# Designing a minibinder against a RelE/ParE family toxin

The target was a RelE/ParE family toxin from a type II toxin-antitoxin system of Gammaproteobacteria. The binding site lay mainly on its helices and extended onto neighboring strands and loops.

Target sequence: MEIKWLRKAIANIEAEFRYIAEEHPQAAERFINEVWRLTQLLKEQPAMGQEGRVPETRELILHNYPYIIPYRVRNNTIQVLRVFHSHRRTPTKW

Starting sequence of the 85-residue minibinder: DDDEFEFDEEEEKEFKKEFSKLVRLVKKNPKKKGLIRAEIERIKKKFQDSPELQWGVVLLKILLFFLDRGLFTLERAKRFEKMLQ

All structures and binding outcomes here were computed, and none was measured.

In the starting model, binder helix 3 laid W55, V58, I62, F65 and F66 across a largely nonpolar target surface that included I10, I13, F17, I32 and W36. Helix 4 added M83. Nearby, binder K61 and R69 formed salt bridges with target E14 and E22, respectively, while binder R76 and R79 paired with target E29. Each variant was made from, and compared with, the best design so far, called the parent.

## The binder's loops and aromatic side chains

What E6D produced was unaltered predicted binding. Binder E6, in the N-terminal loop, only grazed target K4, and the shorter aspartate made no lasting contact. Elsewhere, target E2 lost its packing with binder F7 and came near the like charge of binder E52, at no evident cost. The parent was kept.

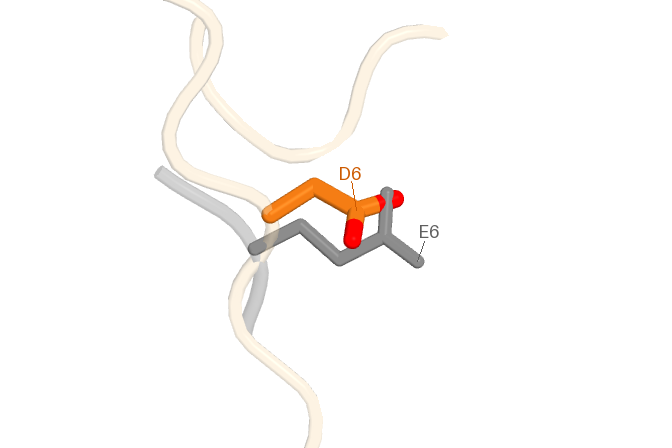
The E6D site, with the old side chain in gray and the new in orange; target residues, blue in close-ups, are too distant to appear here. Each close-up shows one of several predicted models, with close polar atoms joined by dashes; the text follows the consensus of the predictions, so the two can differ.

When L71Q was examined, modelled binding was unaffected. This binder loop residue rested against target P25 as either leucine or glutamine, suggesting that the contact did not require a fully nonpolar side chain. The edit was not adopted.

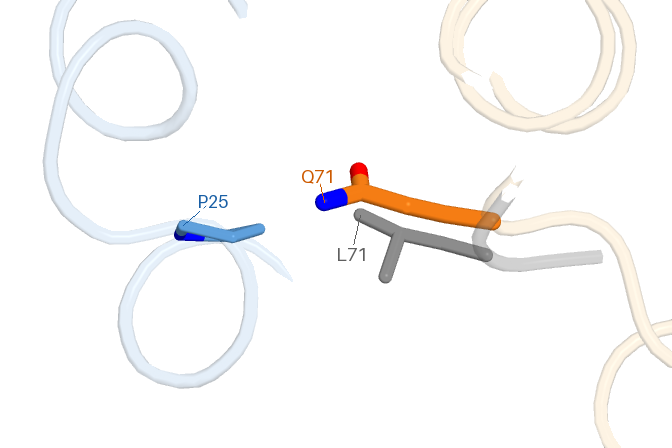
L71Q beside target P25.

F66R was predicted to be highly detrimental relative to the parent. In helix 3, the phenylalanine had packed against target F17 and E29; with arginine, the binder could not be placed reliably. Although arginine might in principle have paired with E29, the likely explanation was that a flexible, charged side chain could not replace the ring's nonpolar packing. F66 stayed.

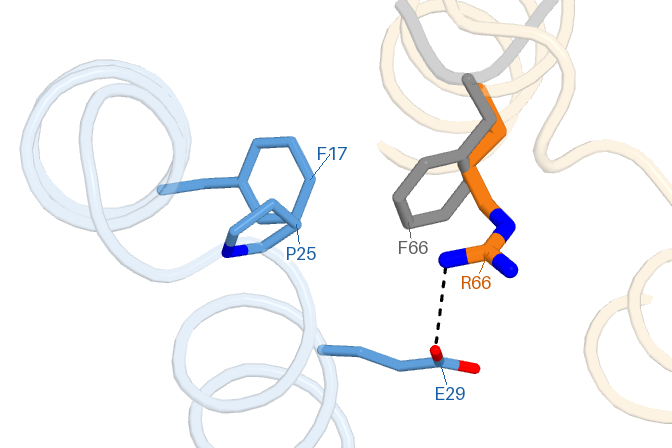
F66R with target F17, P25 and E29.

With F5Y, the computed interaction was undisturbed in strength. Binder F5, in the N-terminal loop, had lain against target K4, L6 and Q79, whereas tyrosine only brushed target N75. Binder F7 also lost its contact with target E2. That so much could shift without a penalty suggested that this loop's packing contributed little. The parent was retained.

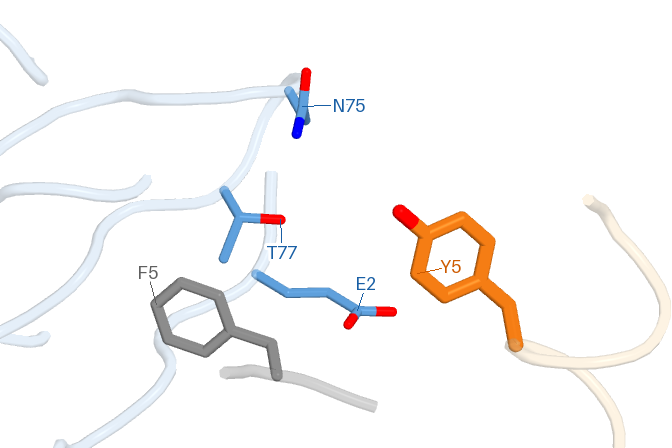
F5Y with target E2, N75 and T77, with the old binder superimposed on the new pose.

Set against the parent, F80S gave stronger predicted binding. The helix 4 phenylalanine had scarcely reached target E29, and serine had no persistent partner on the target. Packing was also lost between binder F7 and target E2, and between binder W55 and target I32, so the contacts did not explain the gain. Removing a bulky ring may have let the helices settle differently. The F80S variant became the parent.

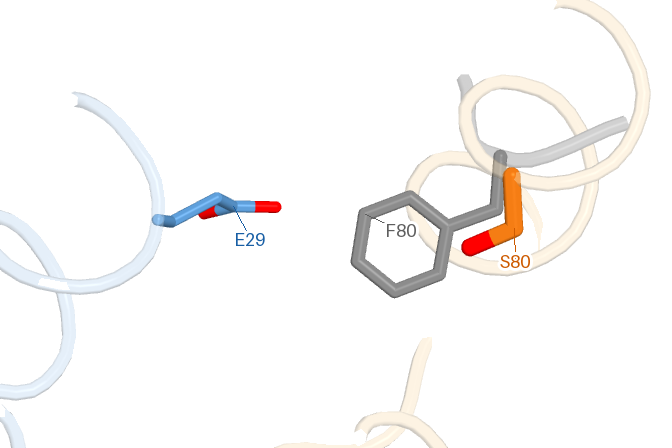
F80S near target E29.

D2E produced no appreciable change in predicted binding. Binder D2, in the N-terminal loop, had made glancing contact with target R72, which the longer glutamate did not maintain. The charge was conserved, and there was apparently little to lose. The edit was set aside.

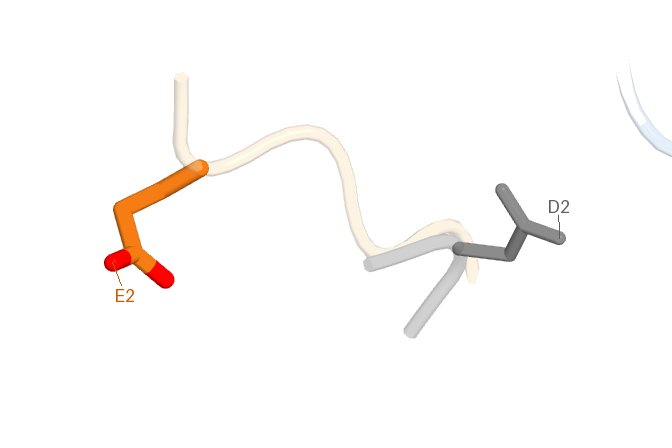
D2E, with the old binder superimposed on the new pose and no target residue near enough to draw.

## Helix 3 and the surrounding contacts

F65Y was examined next, and modelled binding was unaffected. Both rings packed against target F17 and A21 from helix 3, and the tyrosine added a hydrogen bond to the backbone of A21. A new hydrogen bond often yields little because its partners must give up bonds to water, which may have been the case here. F65 was kept.

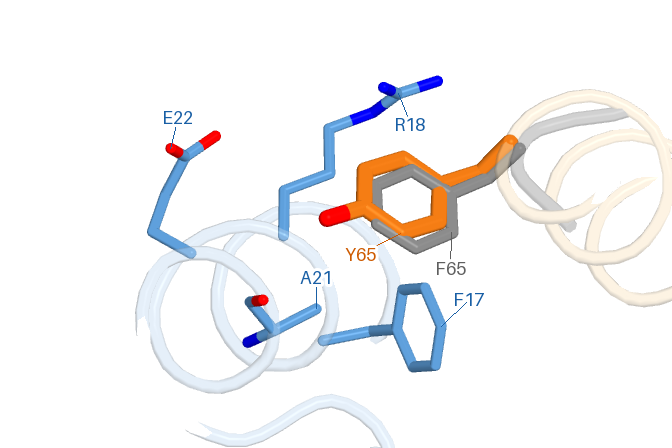
F65Y among target F17, R18, A21 and E22.

V58L was predicted to be beneficial relative to the parent. There, the helix 3 valine packed only against target I10, whereas leucine reached I10, I13 and E14. Binder W55 meanwhile gave up its contact with target I13. Leucine extends farther than valine and generally suits a helix better, so it plausibly filled this space more completely. V58L was carried forward, making the parent F80S+V58L.

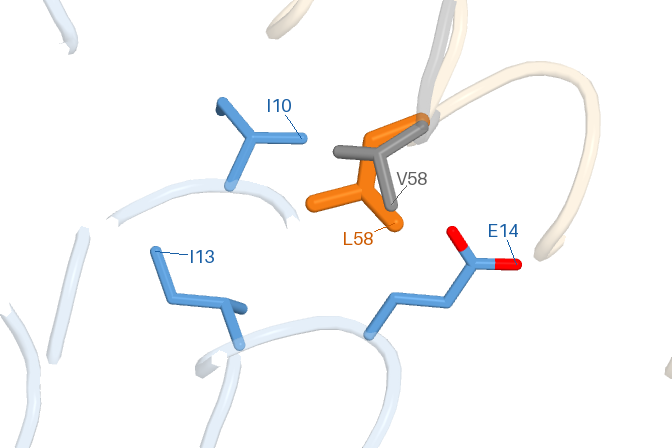
V58L facing target I10, I13 and E14.

Repeated on this parent, D2E left the computed interaction undisturbed. Neither aspartate nor glutamate held a contact with the target this time, consistent with a loop position facing mostly solvent. The parent did not change.

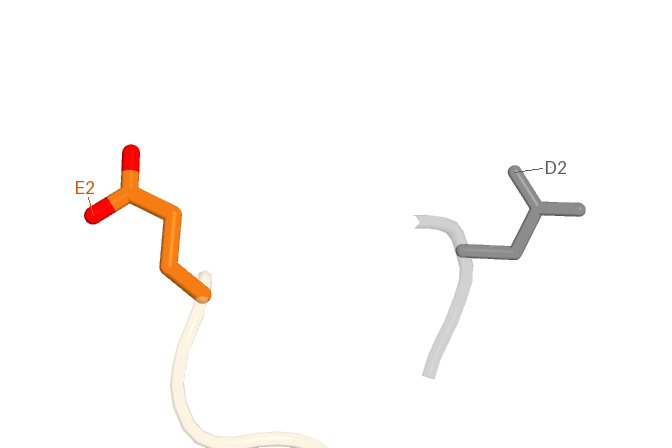
D2E with the old binder overlaid on the new pose; no target residue lies close enough to be shown.

K82R and the parent were about equivalent in predicted binding. Lysine and arginine at this helix 4 position both only skimmed target W36, and both carried a positive charge. Binder F5 gained packing against target W5 without evident benefit. The edit was not retained.

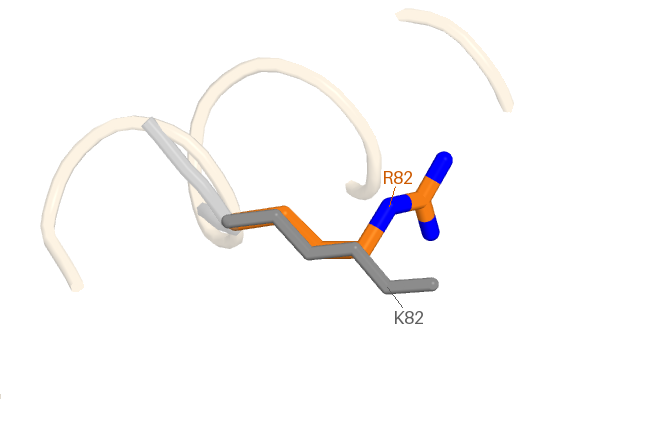
K82R, with no target residue within drawing distance.

What M83A produced was weaker predicted binding. From helix 4, methionine had stretched across target I32, N33 and W36, while alanine kept only a marginal contact with W36. A long, flexible, nonpolar side chain can mold itself to such a surface, and a methyl group probably left it poorly covered. M83 remained.

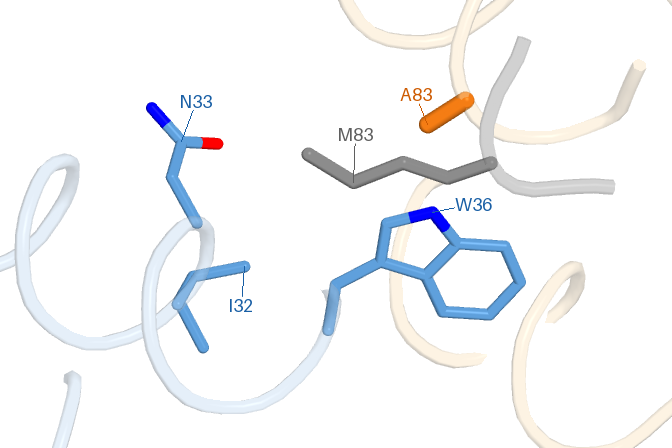
M83A opposite target I32, N33 and W36.

When D49W was examined, computed binding was essentially unaffected. Binder D49, in a loop, had formed a backbone hydrogen bond to target R7, and tryptophan merely brushed that residue. Either the bond mattered little or the large ring offset its loss. The parent stood.

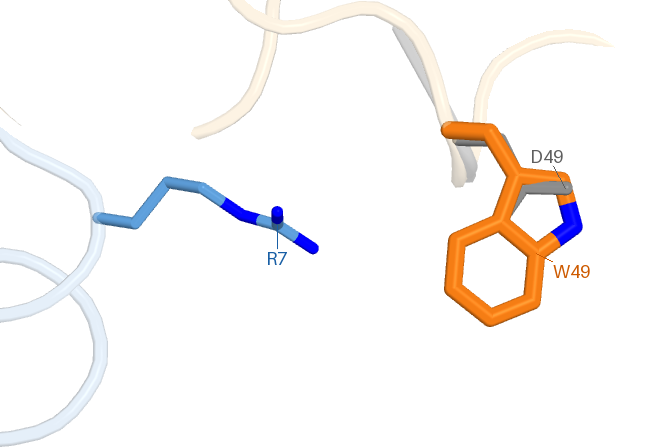
D49W beside target R7.

E6V was expected to be neutral for binding relative to the parent. Neither glutamate nor valine at this loop position engaged the target consistently, although binder F5 again picked up target W5. Together with E6D, this suggested that neither length nor charge mattered much here. The edit was dropped.

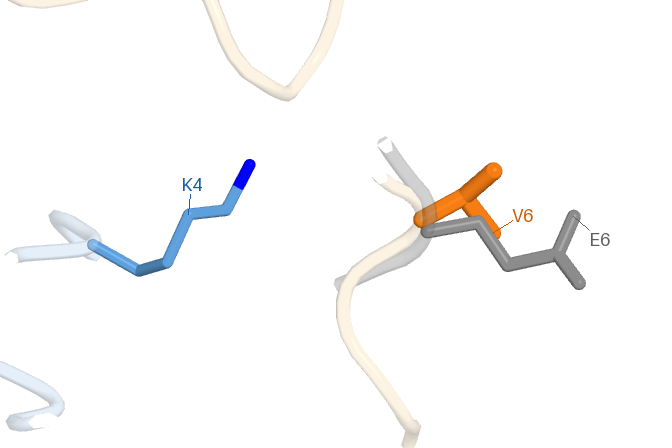
E6V near target K4.

Owing to L58K, the modelled interaction was severely undermined. Leucine had joined helix 3 to target I10, I13 and E14, but the lysine variant yielded no dependable bound arrangement. Placing a charge against the isoleucines probably cost more than any pairing with E14 could repay. The series of valine, leucine and lysine thus pointed to a need for nonpolar character as well as reach. L58 was kept.

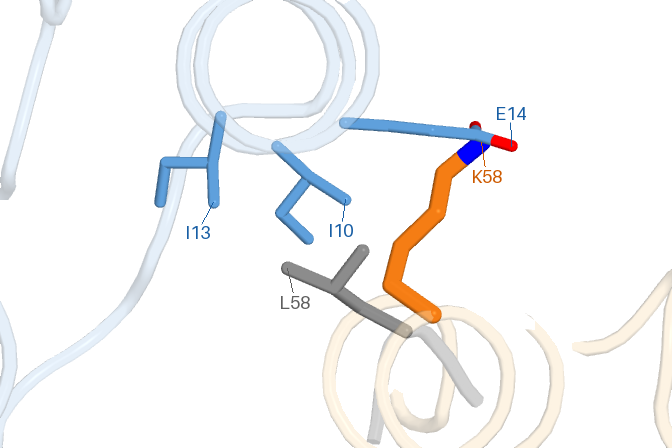
L58K with target I10, I13 and E14.

## The edges of the interface

F5Y, tried again, was about equivalent to the current parent in predicted binding. The loop phenylalanine's packing against target K4, L6 and Q79 gave way to a slight touch on K4. As before, those contacts appeared dispensable, and the edit was not adopted.

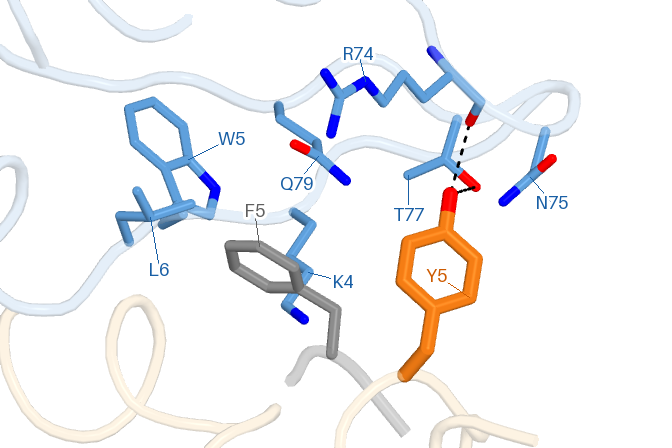
F5Y among target K4, W5, L6, R74, N75, T77 and Q79.

E12R produced tighter predicted binding. Binder E12, in helix 1, had made no stable contact, whereas arginine formed a salt bridge with E2 on a target strand. Reversing the charge probably supplied an attraction that glutamate could not offer. Other shifts may also have contributed: binder F5 packed against target W5, and binder Q85 gained a hydrogen bond to the backbone of target I3 and packing against target W36. Binder M83 lost its contact with target N33. E12R joined the parent.

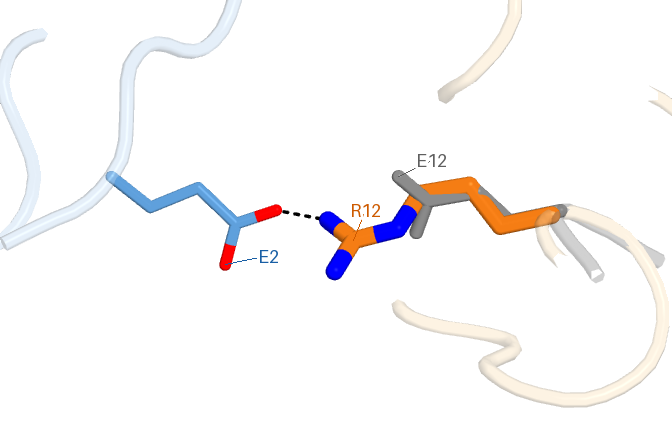
E12R with target E2.

When R76Q was examined, modelled binding was little affected. The helix 4 arginine had packed against target E29 and formed a salt bridge with it, while glutamine hardly reached it. Binder F66 exchanged its contact with target E29 for one with P25, and binder F5 lost target W5. The salt bridge may have been expendable because binder R79 also paired with target E29 in the parent. The edit was not carried forward.

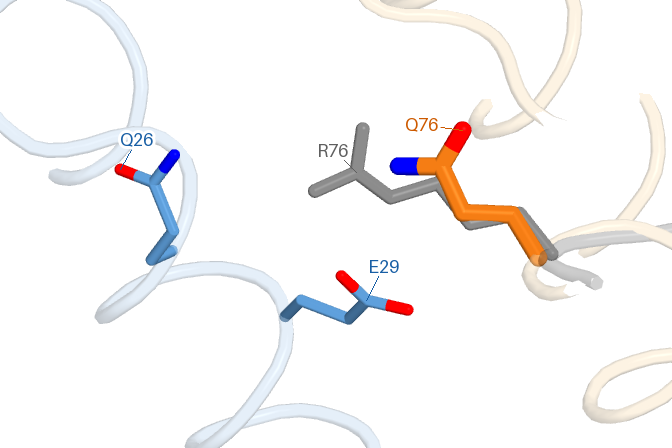
R76Q near target Q26 and E29.

## The interface as a whole

The best design was F80S+V58L+E12R. It was predicted to bind far better than the starting design, and its interface was modelled with confidence.

Final sequence: DDDEFEFDEEERKEFKKEFSKLVRLVKKNPKKKGLIRAEIERIKKKFQDSPELQWGVLLLKILLFFLDRGLFTLERAKRSEKMLQ

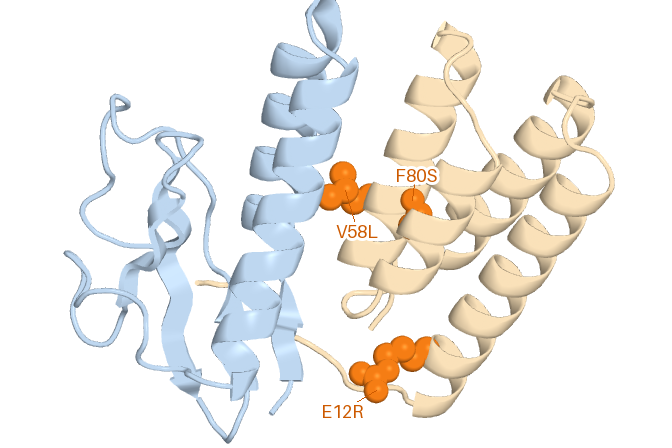
The whole final complex, with the target in pale blue, the binder in pale orange and the side chains that differ from the start as orange spheres.

The predictions favored a binder with a well-filled nonpolar face against the target's helices. The clearest preferences were for leucine at binder position 58, against target I10, I13 and E14; phenylalanine over arginine at 66, against target F17; and the reach of methionine at 83, against target W36. Binder W55 and I62 completed this face but were never edited, and position 65 accepted either phenylalanine or tyrosine. Serine was preferred to phenylalanine at binder position 80, for reasons the contacts did not reveal.

At the edges, the models favored arginine at binder position 12, opposite target E2. Binder K61, R69, R76 and R79 likewise met target glutamates, although R76Q suggested that not every salt bridge was needed. Edits in the binder's loops offered no predicted gain. The changes to avoid, by these predictions, were introducing a positive charge at binder position 58 or 66, even with a target glutamate nearby, and cutting position 83 back to alanine.